Researcher: The target is a 2'-5' RNA ligase family protein from an unclassified Cryobacterium, and the site spans strands and neighbouring loops. The binder is a nanobody, numbered sequentially.

Target: MGRFVIILPLESLNVGDGFVTADWPLHVTVVPPFRTRCTAEQLREAMTAVARAREPLRITVGPDDWFGHRKDVLVSLVTDDGRIQKLHDNLLVTLRRCLVDHETLSHVGRGYRPHITATRHGRVTDGERYTLPQLALVDMATPHGDPPRVTRATVDLGGR

Starting nanobody: QVQLVESGGGLVQAGGSLRLSCAASGSTSSITDMGWYRQAPGKQREVVATSTRRGRTHYADSVKGRFTISRDNDKNTVDLQMNNLKPEDTADYYCRALVFYGEHRASYYWGQGTQVTVSS

Modeller: The target's strands present W66, D72 and L74, and one loop runs through A118 to R123. All structures and outcomes here are predictions, untested by experiment. Each mutant is compared with the parent, the best design so far.

Researcher: Characterise the outcome of S30->R with L98->I.

Modeller: Predicted binding is about unchanged, so the parent stays. In CDR3, isoleucine keeps leucine's contact with target L74 and also reaches R123. In CDR1, position 30 loses only a faint touch on target R120.

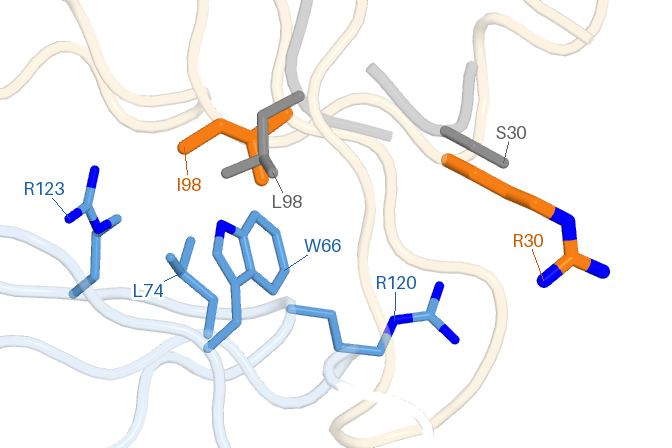
L98->I and S30->R near target L74, R120 and R123, with old side chains gray, new ones orange and target residues blue. Dashes in these pictures mark polar contacts in a single prediction; the text counts only contacts that most of the models share.

Researcher: How would binding shift with H104->N and A106->W?

Modeller: It would probably weaken sharply, with no reliable pose. Binder H104 only grazes the target, but A106 rests on target W66 and pairs backbones with D72, where tryptophan may not fit.

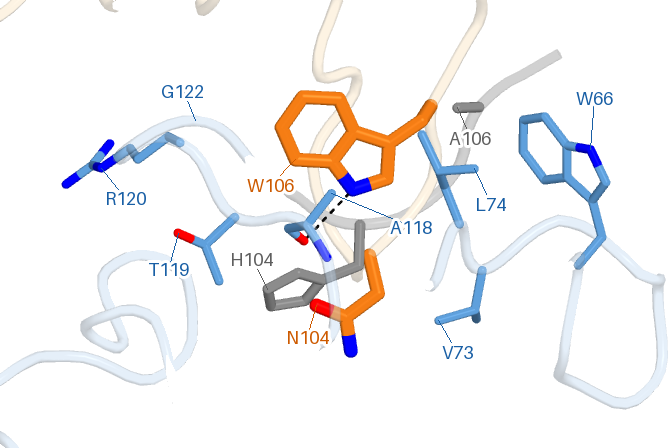
A106->W and H104->N near target W66, V73 and L74.

Researcher: What happens with D33->R, L98->D, A106->L and Y108->F?

Modeller: Binding likely drops steeply, and the placement is uncertain. Binder D33 forms a salt bridge with target R123, which arginine could repel, but any of these changes may contribute.

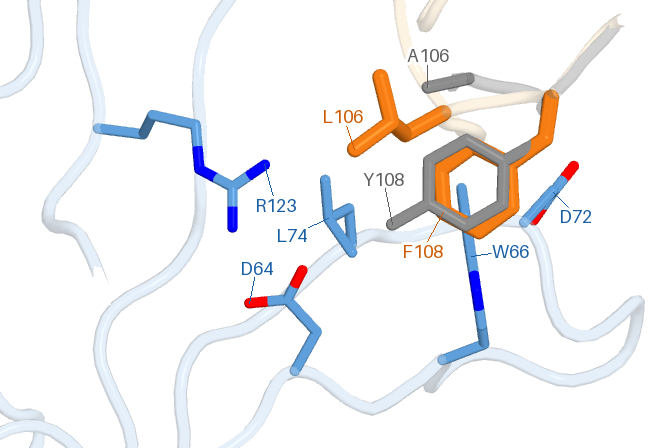
Y108->F and A106->L, overlaid on the parent's pose, near target D64, W66 and D72.

Researcher: S107->Q with Y108->F: keep or toss?

Modeller: Either; modelled binding is similar, and the parent stays. Position 107 still skims target W66. Phenylalanine keeps the packing on W66 but loses tyrosine's hydrogen bond to target D64, suggesting that bond is dispensable.

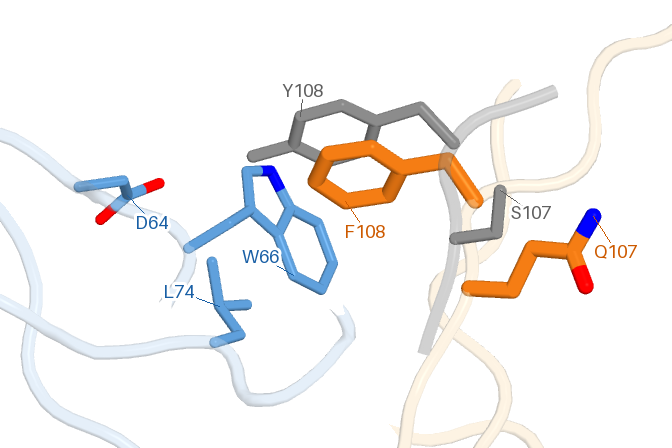
Y108->F and S107->Q near target D64 and W66.

Researcher: What is the expected affinity change for R56->Y?

Modeller: None to speak of, so it isn't adopted. This CDR2 position loses its salt bridge to target E128, and binder Y108 its bond to target D64. Neither seems essential.

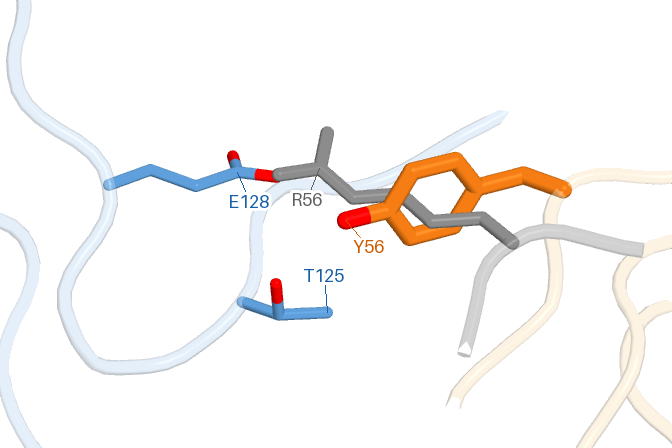
R56->Y near target T125 and E128.

Researcher: Characterise the outcome of L98->R.

Modeller: Greatly impaired binding is predicted, with no dependable pose. Leucine lies against target L74, and that nonpolar contact probably cannot accommodate a long, charged side chain.

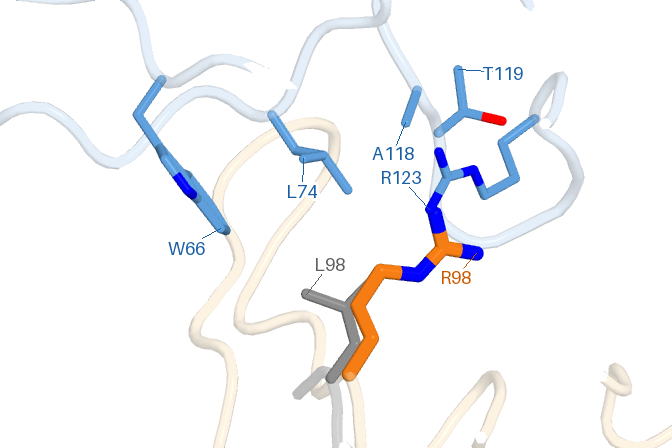
L98->R near target W66, L74 and R123.

Researcher: How would binding shift with L98->Y, F100->A, G102->D and Y108->K?

Modeller: It would likely weaken greatly, leaving no clear pose. The rings that meet target W66 and A118 to R120 are removed, a plausible cost, though inseparable from the other changes.

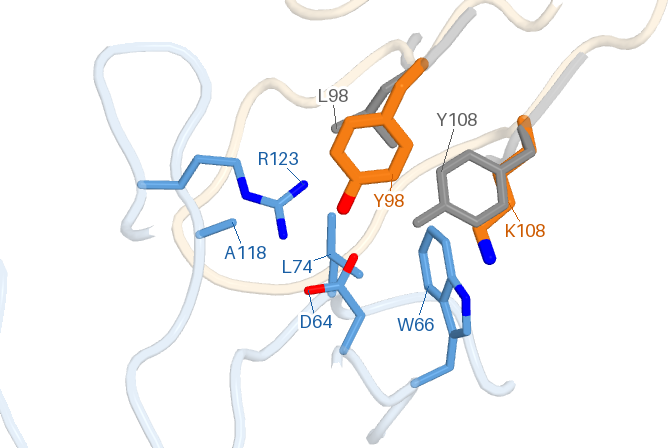
L98->Y and Y108->K, overlaid on the parent's pose, near target W66 and L74.

Researcher: What happens with A106->R?

Modeller: Binding likely falls a long way, and no pose is trustworthy. Alanine's backbone bond to target D72 holds it close to W66, probably leaving too little room for arginine.

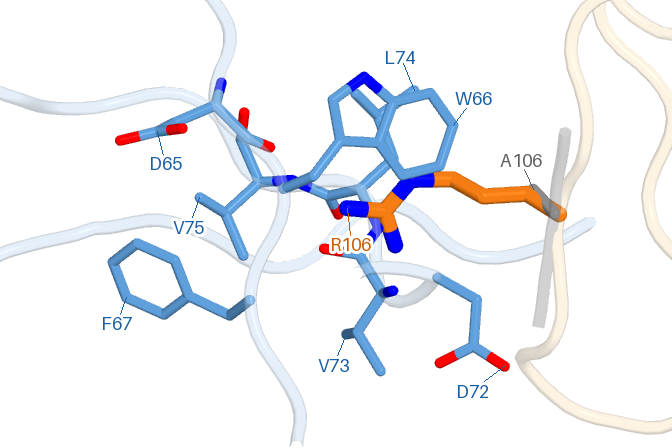
A106->R, overlaid on the parent's pose, near target W66 and D72.

Researcher: L98->D: keep or toss?

Modeller: Toss; predicted binding is far worse, without a settled pose. Both charges fail beside target L74 while isoleucine is tolerated, suggesting a need for hydrophobic packing.

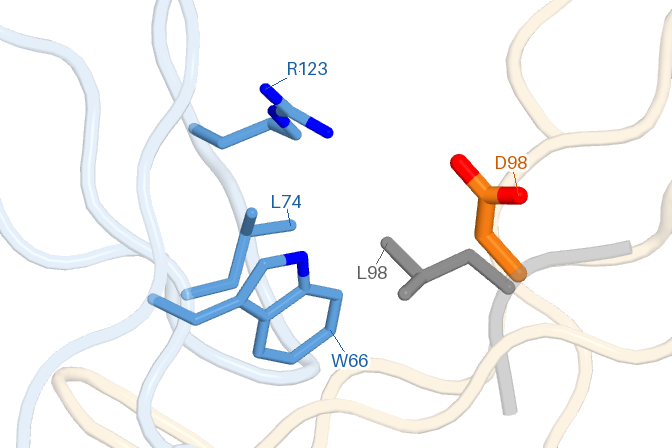
L98->D, overlaid on the parent's pose, near target L74.

Researcher: What affinity change is expected for E103->W with A106->R?

Modeller: A large decrease, with no credible placement. Binder E103 touches target A22 in the parent, but A106->R fails alone, so tryptophan's effect is unknown.

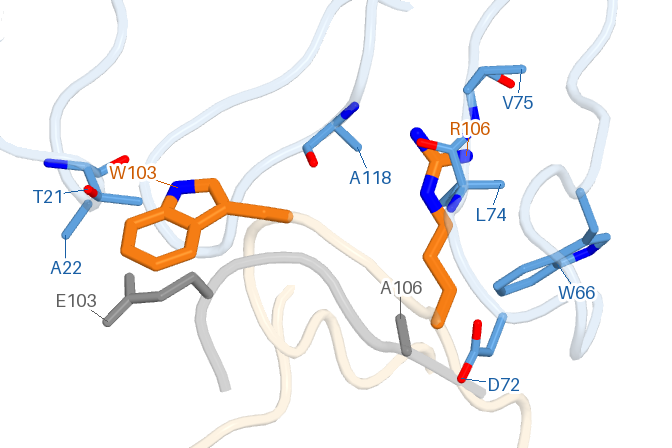
A106->R and E103->W, overlaid on the parent's pose, near target A22 and W66.

Researcher: Characterise the outcome of R53->G with H104->R.

Modeller: Improved predicted binding, making this the new parent. Position 53 has no lasting contact either way. Arginine at 104 leaves target T21 and brushes L74, T117 and A118 as well as D72 and V73. Binder E103 gains a backbone bond with target R120, which may help, but neither change can be credited alone.

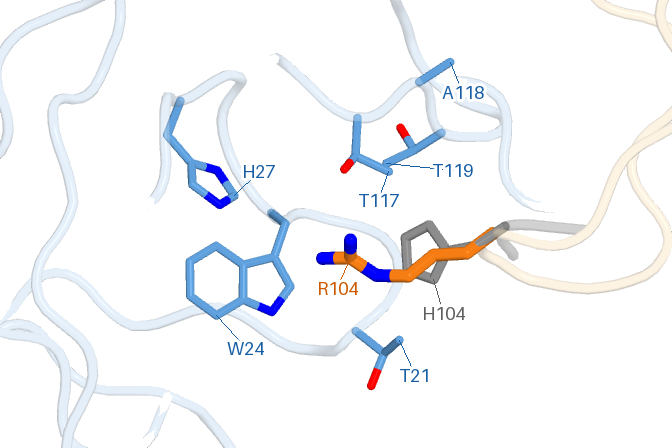
H104->R near target T21, T117 and A118.

Researcher: How would binding shift with S29->Y, D33->E, R54->G and S107->Q?

Modeller: It would probably strengthen, and all four carry forward. The longer glutamate keeps the salt bridge to target R123, and position 107 stays marginal. Yet binder positions 29 and 103 lose hydrogen bonds to target R120, and 54 loses its bond to target H121. The contacts don't explain the gain.

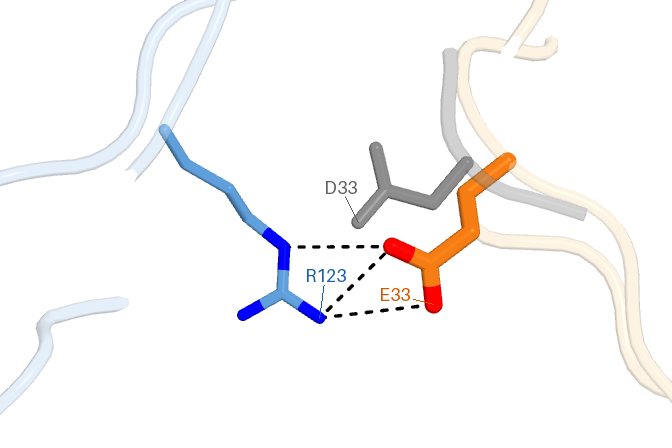
D33->E beside target R123.

Researcher: What happens with E33->Y and F100->Q?

Modeller: Binding likely goes far down, with the pose unresolved. The mutant removes both the acid facing target R123 and the ring lying along A118 to R120; either loss could be responsible.

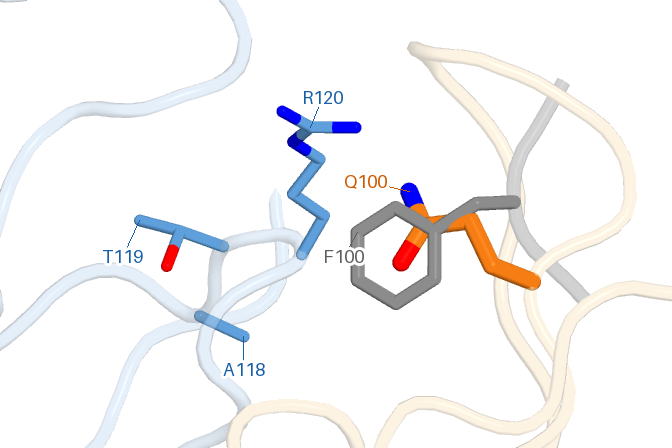
F100->Q near target A118, T119 and R120.

Researcher: T32->I, F100->Y, G102->W and E103->G: keep or toss?

Modeller: Toss; computed binding worsens greatly. Binder position 103 lets go of target T21 and A22, position 100 loses target A118, and the tryptophan merely grazes target A22. New contacts, including isoleucine on target G122 and binder H58 on target E128, apparently don't compensate.

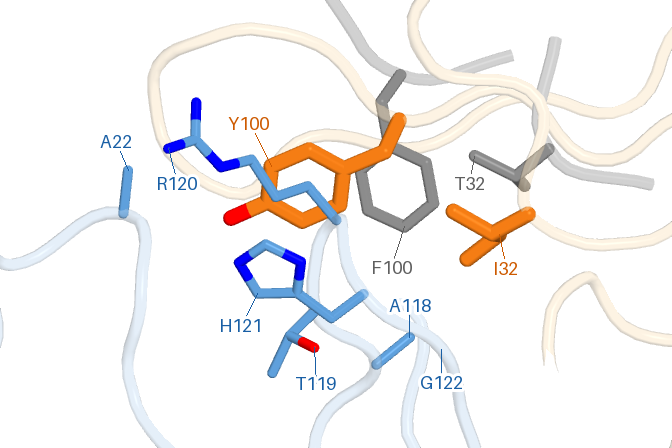
F100->Y and T32->I near target T119, R120 and G122.

Researcher: What affinity change is expected for E33->D, L98->R, E103->G and A106->H?

Modeller: A large decrease, without a convincing pose. Aspartate at 33 pairs with target R123 in the starting design, so likelier causes are the charge beside target L74, already damaging alone, and bulk beside W66.

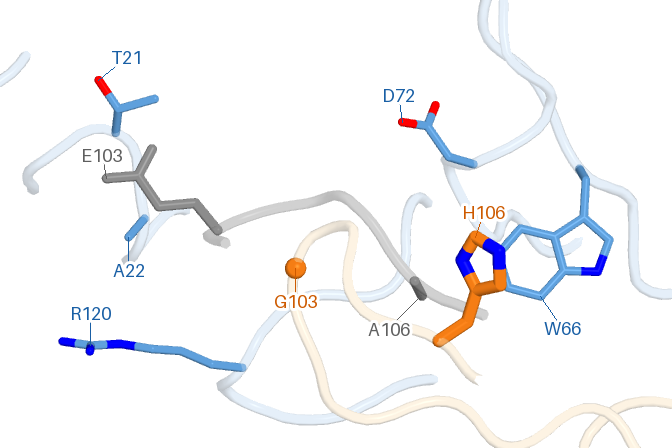
E103->G and A106->H near target T21, A22 and W66.

Researcher: Characterise the outcome of T32->G.

Modeller: Improved binding is predicted, and this becomes the parent. Glycine gives up most of threonine's contact with target R120, and packing on target A118, A22 and W66 diminishes. In exchange, binder T52 bonds to target H121's backbone and meets G122, while binder E33 packs against target R123. Removing the side chain may let that target loop settle closer.

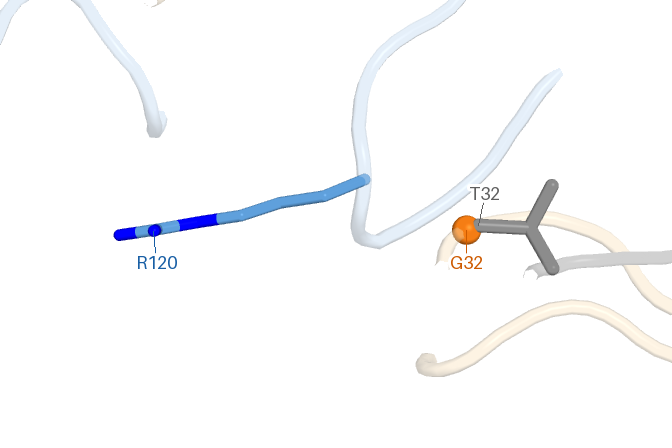
T32->G beside target R120.

Researcher: How would binding shift with T52->D and F100->Y?

Modeller: It would likely weaken, so the parent stays. Position 52 switches its hydrogen bond from target H121's backbone to R123's, and tyrosine adds bonds to the backbone of target A118 and T119. Burying more polar groups may cost more than those bonds return.

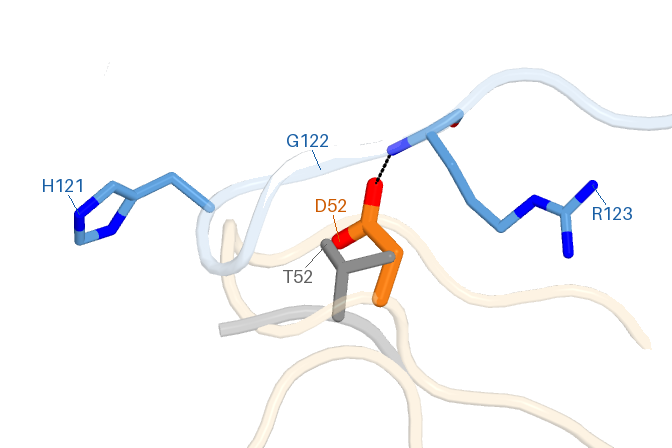
T52->D near target H121, G122 and R123.

Researcher: What happens with G32->I and E103->D?

Modeller: Binding likely goes down sharply. Isoleucine restores packing on target R120, but binder T52 and G54 lose their bonds to target H121. That fits bulk at 32 holding the loop away, though the shorter acid at 103, moving from target T21 to A22, may contribute.

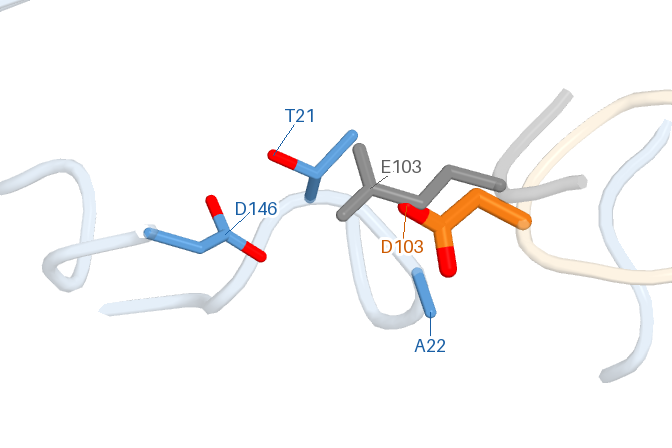
E103->D near target T21, A22 and D146.

Researcher: Which design is best overall?

Modeller: The one carrying S29->Y, T32->G, D33->E, R53->G, R54->G, H104->R and S107->Q, predicted to bind far better than the start.

Final nanobody: QVQLVESGGGLVQAGGSLRLSCAASGSTYSIGEMGWYRQAPGKQREVVATSTGGGRTHYADSVKGRFTISRDNDKNTVDLQMNNLKPEDTADYYCRALVFYGERRAQYYWGQGTQVTVSS

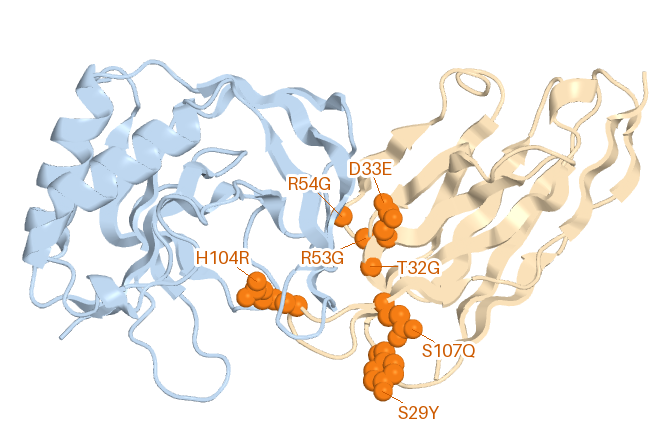
The final complex, with the target pale blue, the binder pale orange and changed side chains as orange spheres.

Researcher: What does this target want from a binder?

Modeller: Against the strands, the predictions favor an aliphatic residue at 98 on target L74, a small one at 106 pairing backbones with target D72, and an aromatic ring at 108 on target W66. Along the loop, they favor glycine at 32, with binder T52 and G54 bonding to target H121. An acid at 33 for target R123 and phenylalanine at 100 for target T119 and R120 also look worth keeping, though that evidence comes from combined changes.

They disfavor charge at 98, bulk at 106 and probably bulk at 32. Extra hydrogen bonds alone don't guarantee better predicted binding.